Mutating a minibinder against an ESAT-6-like protein

The target is an ESAT-6-like protein from Nocardioides: MSNGTISVSHGDIEAQAKNLANIKNQLEGILQAAKSQVDSLRDSGGFKSSAGDSFNVTYQDWTQANLKSVGLLEEMSHYLTKASGAFAEIDNAYTIK

The starting binder: MSSSSRLSRLVDEQIRPMDRFLDAIAEYLDDPDDEEALAKKKPPLRDLLSIFDRIVDLLFEVKDPRRERRARRFKRRVRELRARLDS

Folding the sequences together gives this model.
Amino acid sequence: MSNGTISVSHGDIEAQAKNLANIKNQLEGILQAAKSQVDSLRDSGGFKSSAGDSFNVTYQDWTQANLKSVGLLEEMSHYLTKASGAFAEIDNAYTIK
Amino acid sequence: MSSSSRLSRLVDEQIRPMDRFLDAIAEYLDDPDDEEALAKKKPPLRDLLSIFDRIVDLLFEVKDPRRERRARRFKRRVRELRARLDS
């Protein structure tokens, strides 16, 4: 699939909106899998000394970043769906006289 | 602000904390617990590294290919750490 130059069309915008929604759903599932592995590492005693402290702080920051990413993907998908509809209305208005 | 710029920023902001994860894992592997404790941690570390690799693949699907250099560097780091877990 060629993505070197963005060509804007009604169908392309709608496809990207669907793609972002799919990625958001997959990311939510992958975050659950990540939590399971972090819990397993904690149950085995965690990392010693500064590596353990760094890991735990980073996990908290990363979890917050992932929640923001899921929200942004949903927002962008919604925005592209609305933009796709607006594009269709403009095309109709231009051709209807 | 274009939709491409927002997607690129999202990817960059995700890779940064994941790089810090790899730093912590590398630090641990440089001076691990004893052999028994390390053996217990290897399976979940392998799986976590695989999950990070999948996250980057998903982020590529939203990102403009022009900005894939950071993601490729991250995936190389993941492969390196996985190899250290298997050695």

The structures and binding effects here are model predictions, so experiments might show something different.

What does Y28→K + L48→P do to the starting binder? Its Y28, on helix 1, rests against target F47, and its L48, on helix 2, meets target A34, Q37 and F55.

Result: The candidate ranks far worse, and the starting design remains the incumbent. The model cannot place it reliably on the target. Proline probably disrupts helix 2, and lysine gives up an aromatic contact, but the two effects cannot be separated.

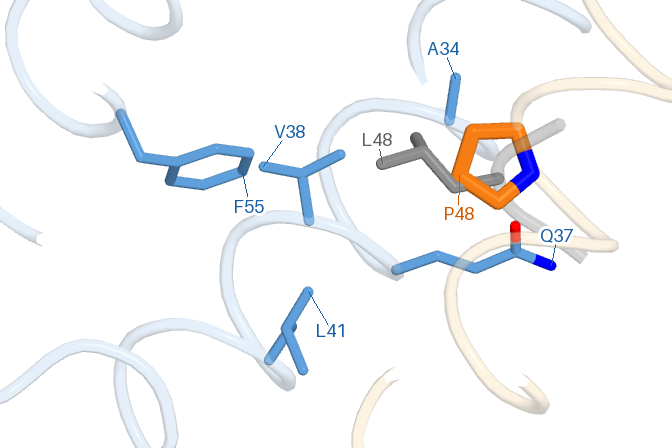
L48→P near target A34, Q37 and F55, with the old side chain gray, the new one orange and target residues blue. Only one of the repeated predictions is pictured each time, with dashes for its possible hydrogen bonds; the discussion ignores those that don't recur across predictions.

How does R20→Q fare? On binder helix 1, R20 touches target T58 and forms a salt bridge with target D61.

Result: It ranks about the same and is not kept. Glutamine still reaches T58 but loses the salt bridge, suggesting that this charge pair contributes little.

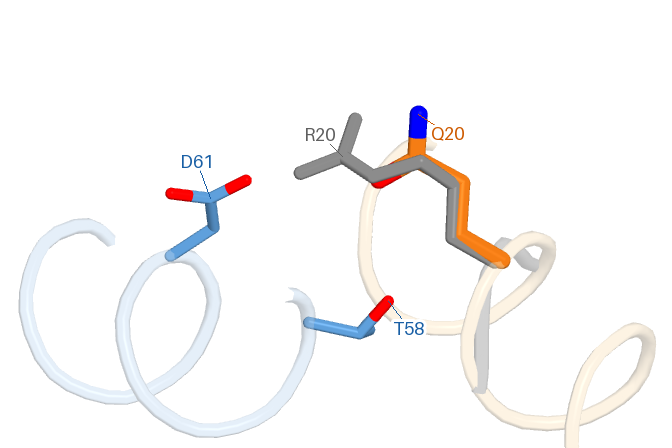
R20→Q beside target T58 and D61.

What follows from L7→H + M18→W, both on helix 1? Binder L7 lies against target M76, and binder M18 against target W62.

Result: Predicted binding is essentially unchanged, and the incumbent stays. H7 has no stable partner, while W18 keeps the W62 contact and hydrogen-bonds to target N66. The salt bridges from binder R6 and R20 disappear, so gains and losses may cancel.

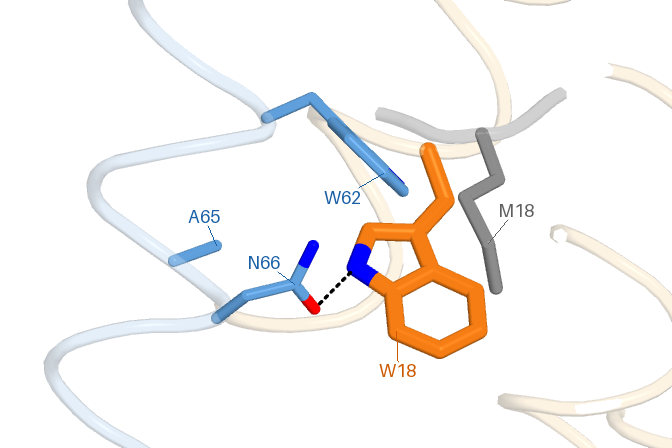
M18→W with target W62, A65 and N66.

What happens with K41→M? From binder helix 2, K41 lies along target L41, G46 and F47 and hydrogen-bonds to the backbone of G46, in a loop.

Result: This is a far poorer predicted binder, with no dependable placement, and it is dropped. Methionine resembles lysine's hydrocarbon stem but cannot donate a side-chain hydrogen bond, so the target loop probably needs a polar tip here.

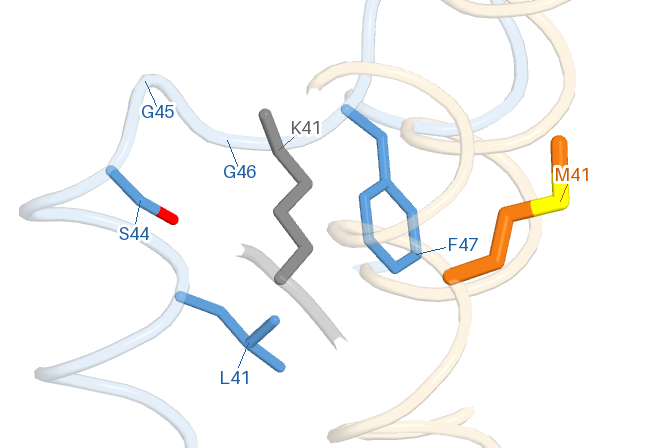
K41→M laid onto the incumbent's pose, near target L41, G46 and F47.

And F21→M + K41→V? Binder F21, on helix 1, sits among target F55, T58, Y59 and W62, while binder K41 bonds to the target loop.

Result: By the model, the candidate is far less likely to bind, and the incumbent stands. No convincing complex emerges. Valine also lacks a polar tip, which could suffice to explain the drop, leaving the effect of M21 unknown.

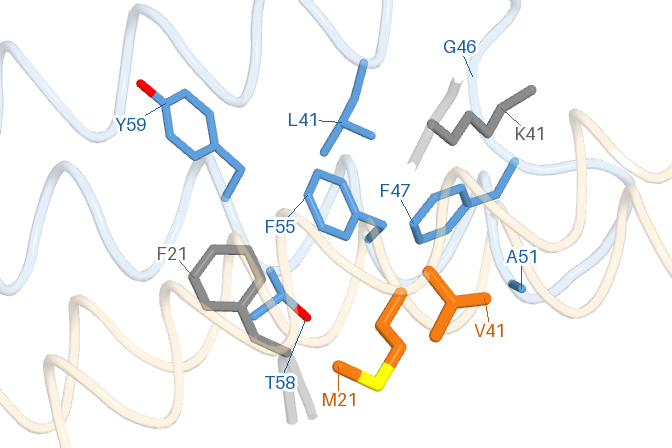
F21→M + K41→V laid onto the incumbent's pose, near target G46, F47, F55 and Y59.

What does L7→M change? This leucine, early in binder helix 1, touches target M76.

Result: The ranking holds about level, so leucine stays. Methionine reaches target L72 and L73 as well as M76, but the wider hydrophobic contact brings no evident benefit.

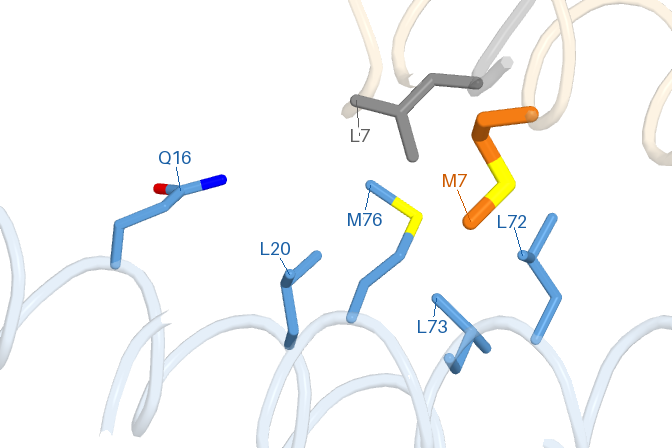
L7→M among target L72, L73 and M76.

Where does Q14→A + Y28→F land? On helix 1, binder Q14 touches target A65 and hydrogen-bonds to target S69, and binder Y28 meets target F47.

Result: It ranks far lower and is discarded. The model finds no trustworthy arrangement of the two proteins. Each mutation removes a polar group, an amide at 14 and a hydroxyl at 28, and either loss or both could be responsible.

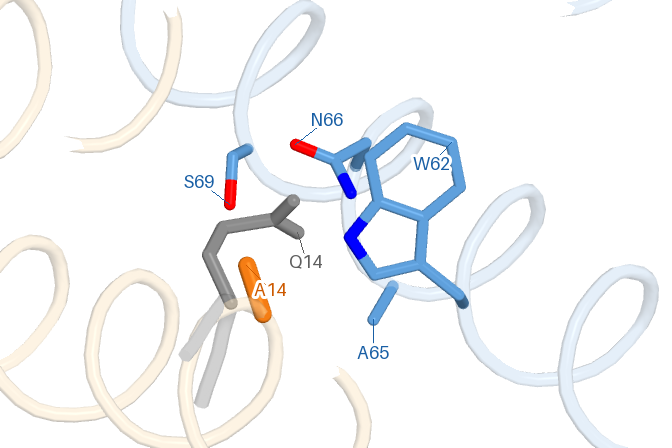
Q14→A near target W62, A65, N66 and S69.

What comes of I55→V? Binder I55, on helix 2, contacts target I30 and W62.

Result: The candidate is a comparable predicted binder and is not adopted. The shorter valine keeps I30 but no longer reaches W62, a contact that appears dispensable from this position.

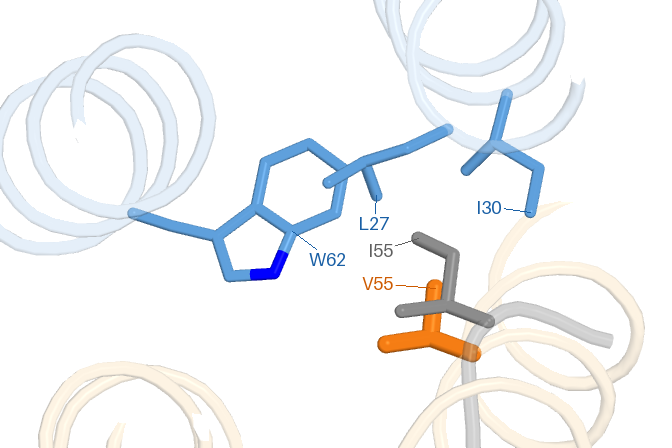
I55→V with target L27, I30 and W62.

How about P17→L? Binder P17 sits within helix 1, against target W62.

Result: The candidate ranks better and becomes the incumbent. Leucine retains W62 and adds target D61. It offers more hydrophobic surface and restores the backbone NH that proline lacks, so both closer packing and a steadier helix may contribute.

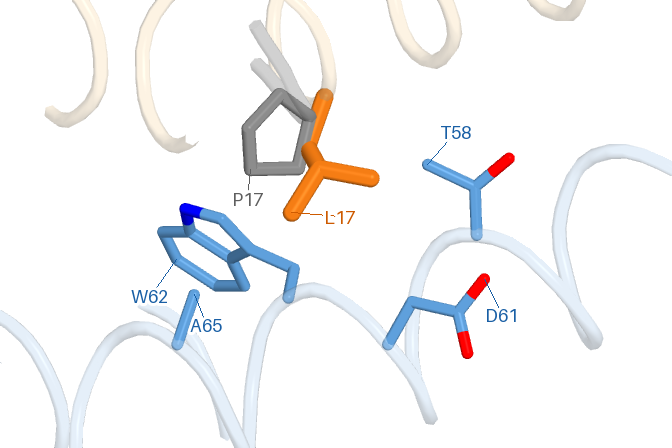
P17→L beside target T58, D61 and W62.

What is the effect of L10→Q + I51→A? In the incumbent, L10 on helix 1 touches target K68 and L72, and I51 on helix 2 touches target A33 and A34.

Result: The pair makes a better predicted binder, and both mutations carry forward. Q10 hydrogen-bonds to the backbone of target A65 and contacts target K68 and S69, while binder A51 keeps only A34. The new bond or the reduced bulk on helix 2 may help, though neither is tested alone.

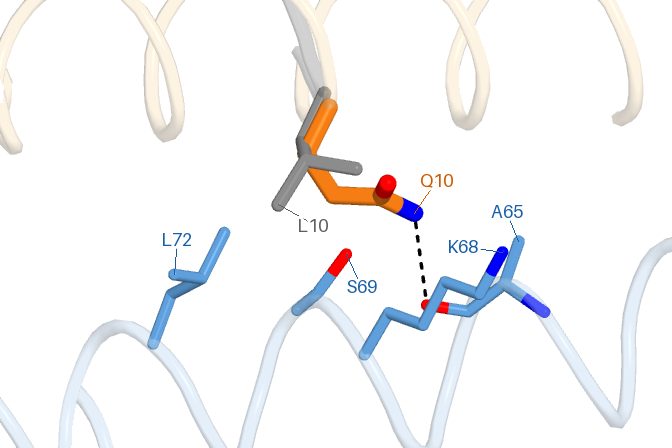
L10→Q with target A65, K68, S69 and L72.

How does F21→I + I55→G compare? Binder F21 occupies the largely aromatic patch of target F55, T58, Y59 and W62, and binder I55 now meets target L27, I30 and L31.

Result: It ranks higher and takes over as incumbent. I21 keeps the same partners, whereas G55 only grazes I30. Binder Q14 gains contact with target A65 and N66, and binder L17 with T58, while binder R20 loses its salt bridge. Smaller side chains may let helix 1 settle differently, but glycine usually destabilizes helices, and neither mutation can be credited separately.

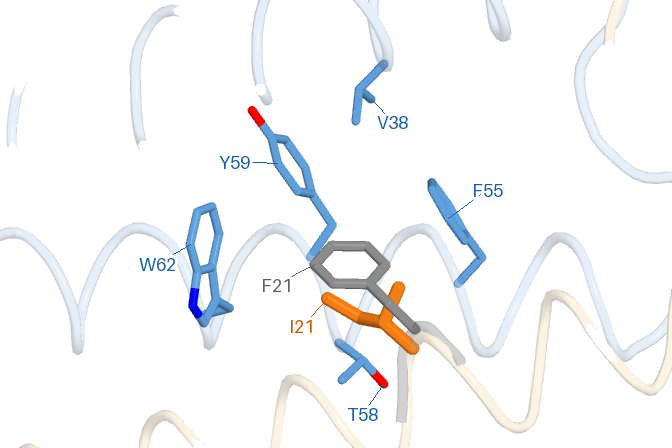
F21→I among target F55, T58, Y59 and W62.

What does L7→T + E27→S do? At opposite ends of helix 1, binder L7 now contacts target S69, L72, L73 and M76, while binder E27 hydrogen-bonds to target S50 and touches target A51.

Result: The candidate ranks far worse, so neither mutation is kept. T7 retains only M76, and S27 loses the hydrogen bond and scarcely reaches target A51. The shorter side chains plausibly loosen both ends of the helix, in unknown proportions.

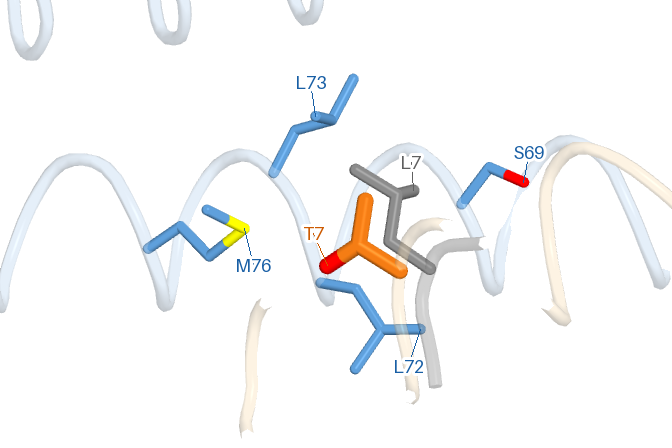
L7→T near target S69, L72, L73 and M76.

What about D33→E? Binder D33 lies in the loop between helices 1 and 2, touching target K48.

Result: Its rank hardly moves, and aspartate stays. Glutamate has the same charge and also touches K48, so the extra length seems immaterial.

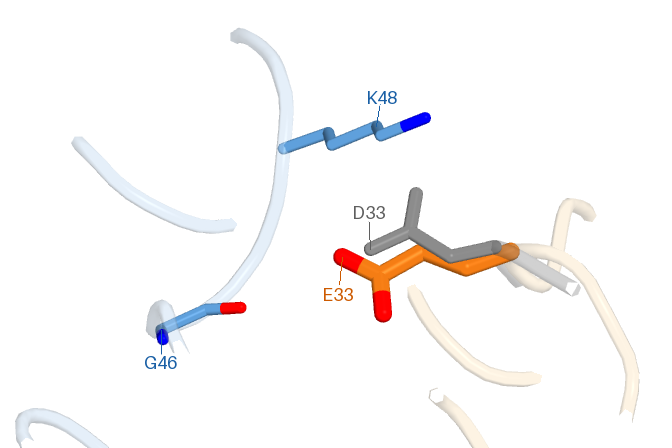
D33→E beside target G46 and K48.

How does the binder take Q10→V? Its Q10 now rests against target K68 without the earlier hydrogen bond.

Result: By the model, it is about as likely to bind, and Q10 remains. Valine contacts target A65, K68 and S69, which suggests that this position does not require a polar side chain.

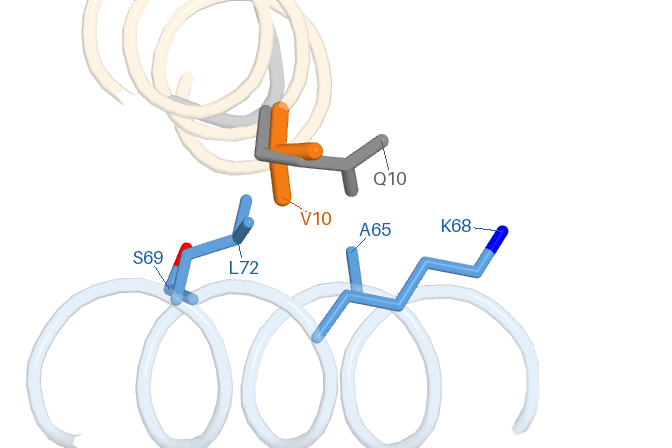
Q10→V with target A65, K68 and S69.

Where does A51→F rank? Binder A51, on helix 2, now only brushes target I30 and A33.

Result: It ranks lower, and alanine is retained. The ring contacts target A33 and Q37, while binder L48 loses its own contact with Q37. A bulky residue here may crowd its neighbor.

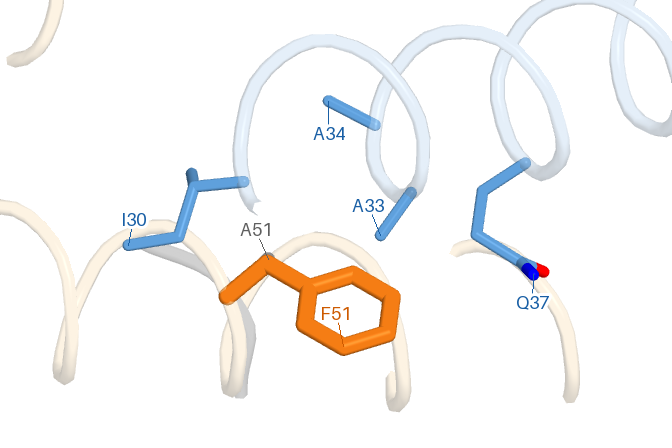
A51→F near target I30, A33, A34 and Q37.

What follows from Q14→N + A24→I on helix 1? Binder Q14 contacts target W62, A65 and N66 and hydrogen-bonds to target S69, while binder A24 faces target S54 and F55.

Result: This poorer predicted binder is set aside. N14 is left with just a hydrogen bond to W62. I24 keeps alanine's partners, but binder I25 loses target F47 and F55, and binder I21 loses target Y59. Added bulk at 24 may lift the helix away, although the losses at 14 could also matter.

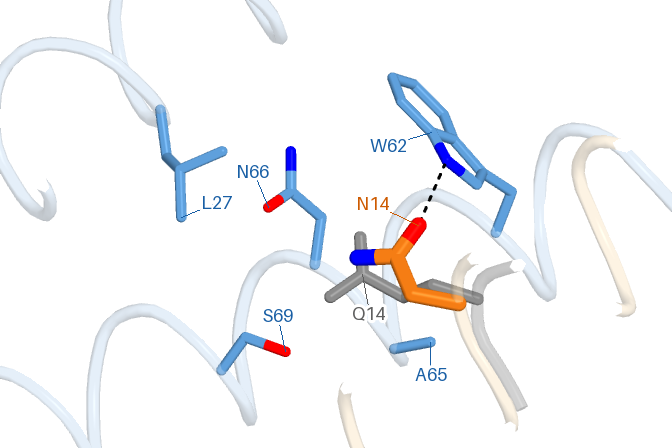
Q14→N with target W62, A65, N66 and S69.

And L17→Y + L45→E? Binder L17 meets target T58, D61 and W62, and binder L45, on helix 2, lies against target L41 and F47.

Result: The model makes binding far less likely, and the incumbent holds. No reliable bound structure is found. Putting a charge against hydrophobic L41 and F47 is probably costly, and tyrosine may be too large at 17, but the blame cannot be divided.

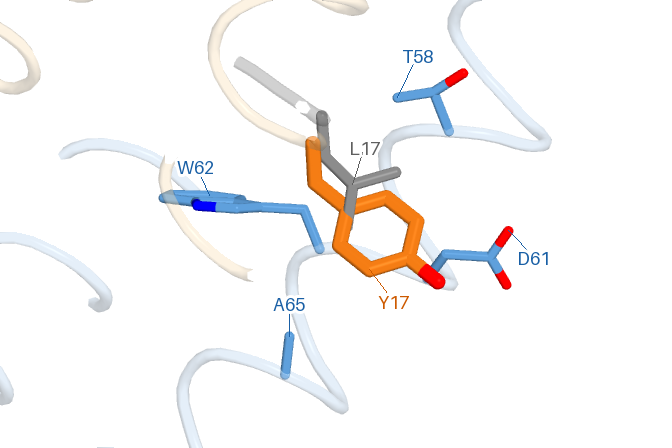
L17→Y beside target T58, D61 and W62.

What comes of Q14→S + E68→R? Binder Q14 still spans target W62, A65, N66 and S69, while binder E68, on helix 3, has no lasting contact with the target.

Result: The candidate ranks better and is the new incumbent. S14 hydrogen-bonds to target W62 and N66, and R68 stays out of the interface. A compact hydroxyl may suit this spot, though an indirect effect of the charge reversal cannot be excluded.

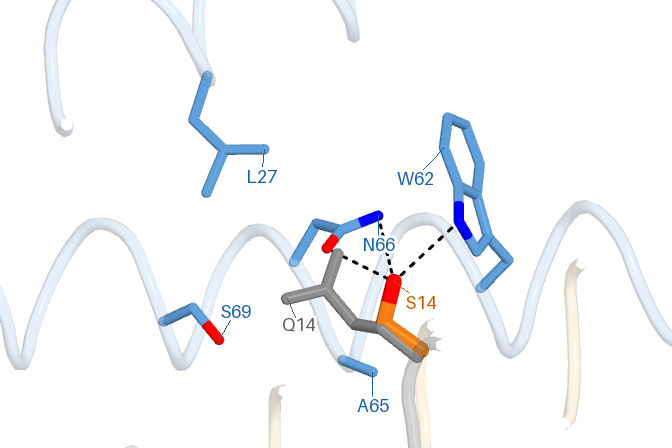
Q14→S near target W62, A65, N66 and S69.

How does K40→H + K41→Q fare on helix 2? Binder K40 just skims target S44. Binder K41 contacts target L41, S44, G46 and F47, hydrogen-bonding to the backbones of S44 and G46.

Result: It ranks roughly level with the incumbent, which stays. H40 has no stable partner, while Q41 keeps L41 and F47 and hydrogen-bonds to S44. Set beside methionine and valine, glutamine suggests that hydrogen bonding matters more at 41 than positive charge.

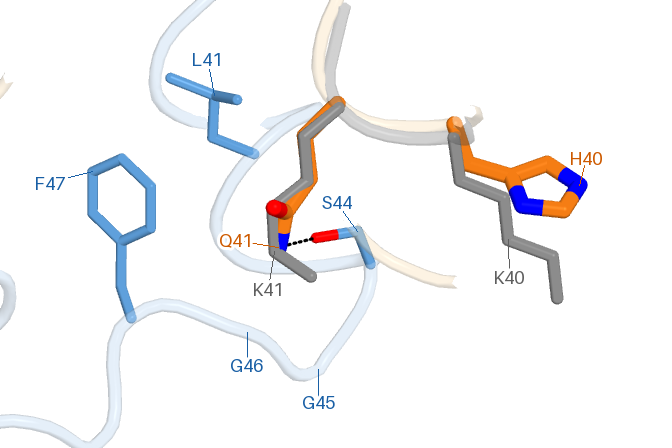
K40→H + K41→Q with target L41, S44, G46 and F47.

The best design overall carries L10→Q + Q14→S + P17→L + F21→I + I51→A + I55→G + E68→R. It ranks far better than the start, and its interface is predicted with confidence.

Its sequence: MSSSSRLSRQVDESIRLMDRILDAIAEYLDDPDDEEALAKKKPPLRDLLSAFDRGVDLLFEVKDPRRRRRARRFKRRVRELRARLDS

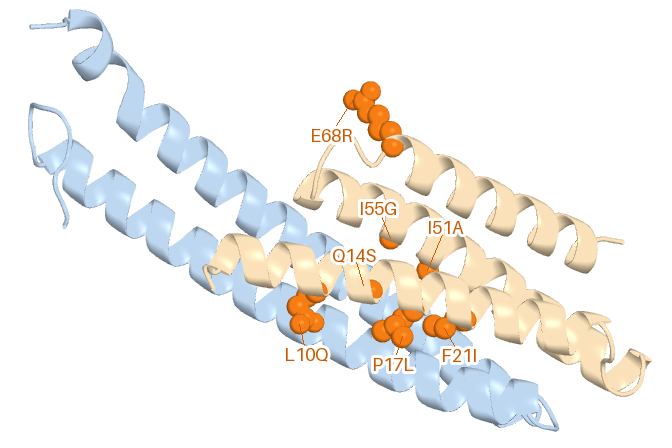
The whole final complex, with the target pale blue, the binder pale orange and side chains that differ from the start as orange spheres.

What does this target want from a binder? The predictions favor two helices presenting a mostly hydrophobic face. On helix 1, binder L17, M18 and I21 gather around target W62, binder I25 and Y28 cover target F47, and leucine or methionine at 7 meets target L72, L73 and M76. On helix 2, binder L45 lies against target L41 and F47, L48 against target A34, V38 and F55, and L58 against target I23, L27 and I30. Leucine in place of proline at 17 is the only gain traced to a single mutation. Smaller residues at binder positions 21, 51 and 55 are favored as parts of pairs.

The predictions also favor well-placed polar groups on the binder: a long hydrogen-bond donor such as lysine or glutamine at 41, facing target S44 and the adjoining loop, and probably serine at 14, facing target W62 and N66. Binder positions 10, 20 and 33 tolerate some variation.

They disfavor a nonpolar residue at binder position 41 and a large ring at 51. Less certainly, since each comes with a second mutation, they warn against proline at 48, a charge at 45, added bulk at 17 or 24, alanine or asparagine at 14, replacing Y28, and shortening L7 and E27 together.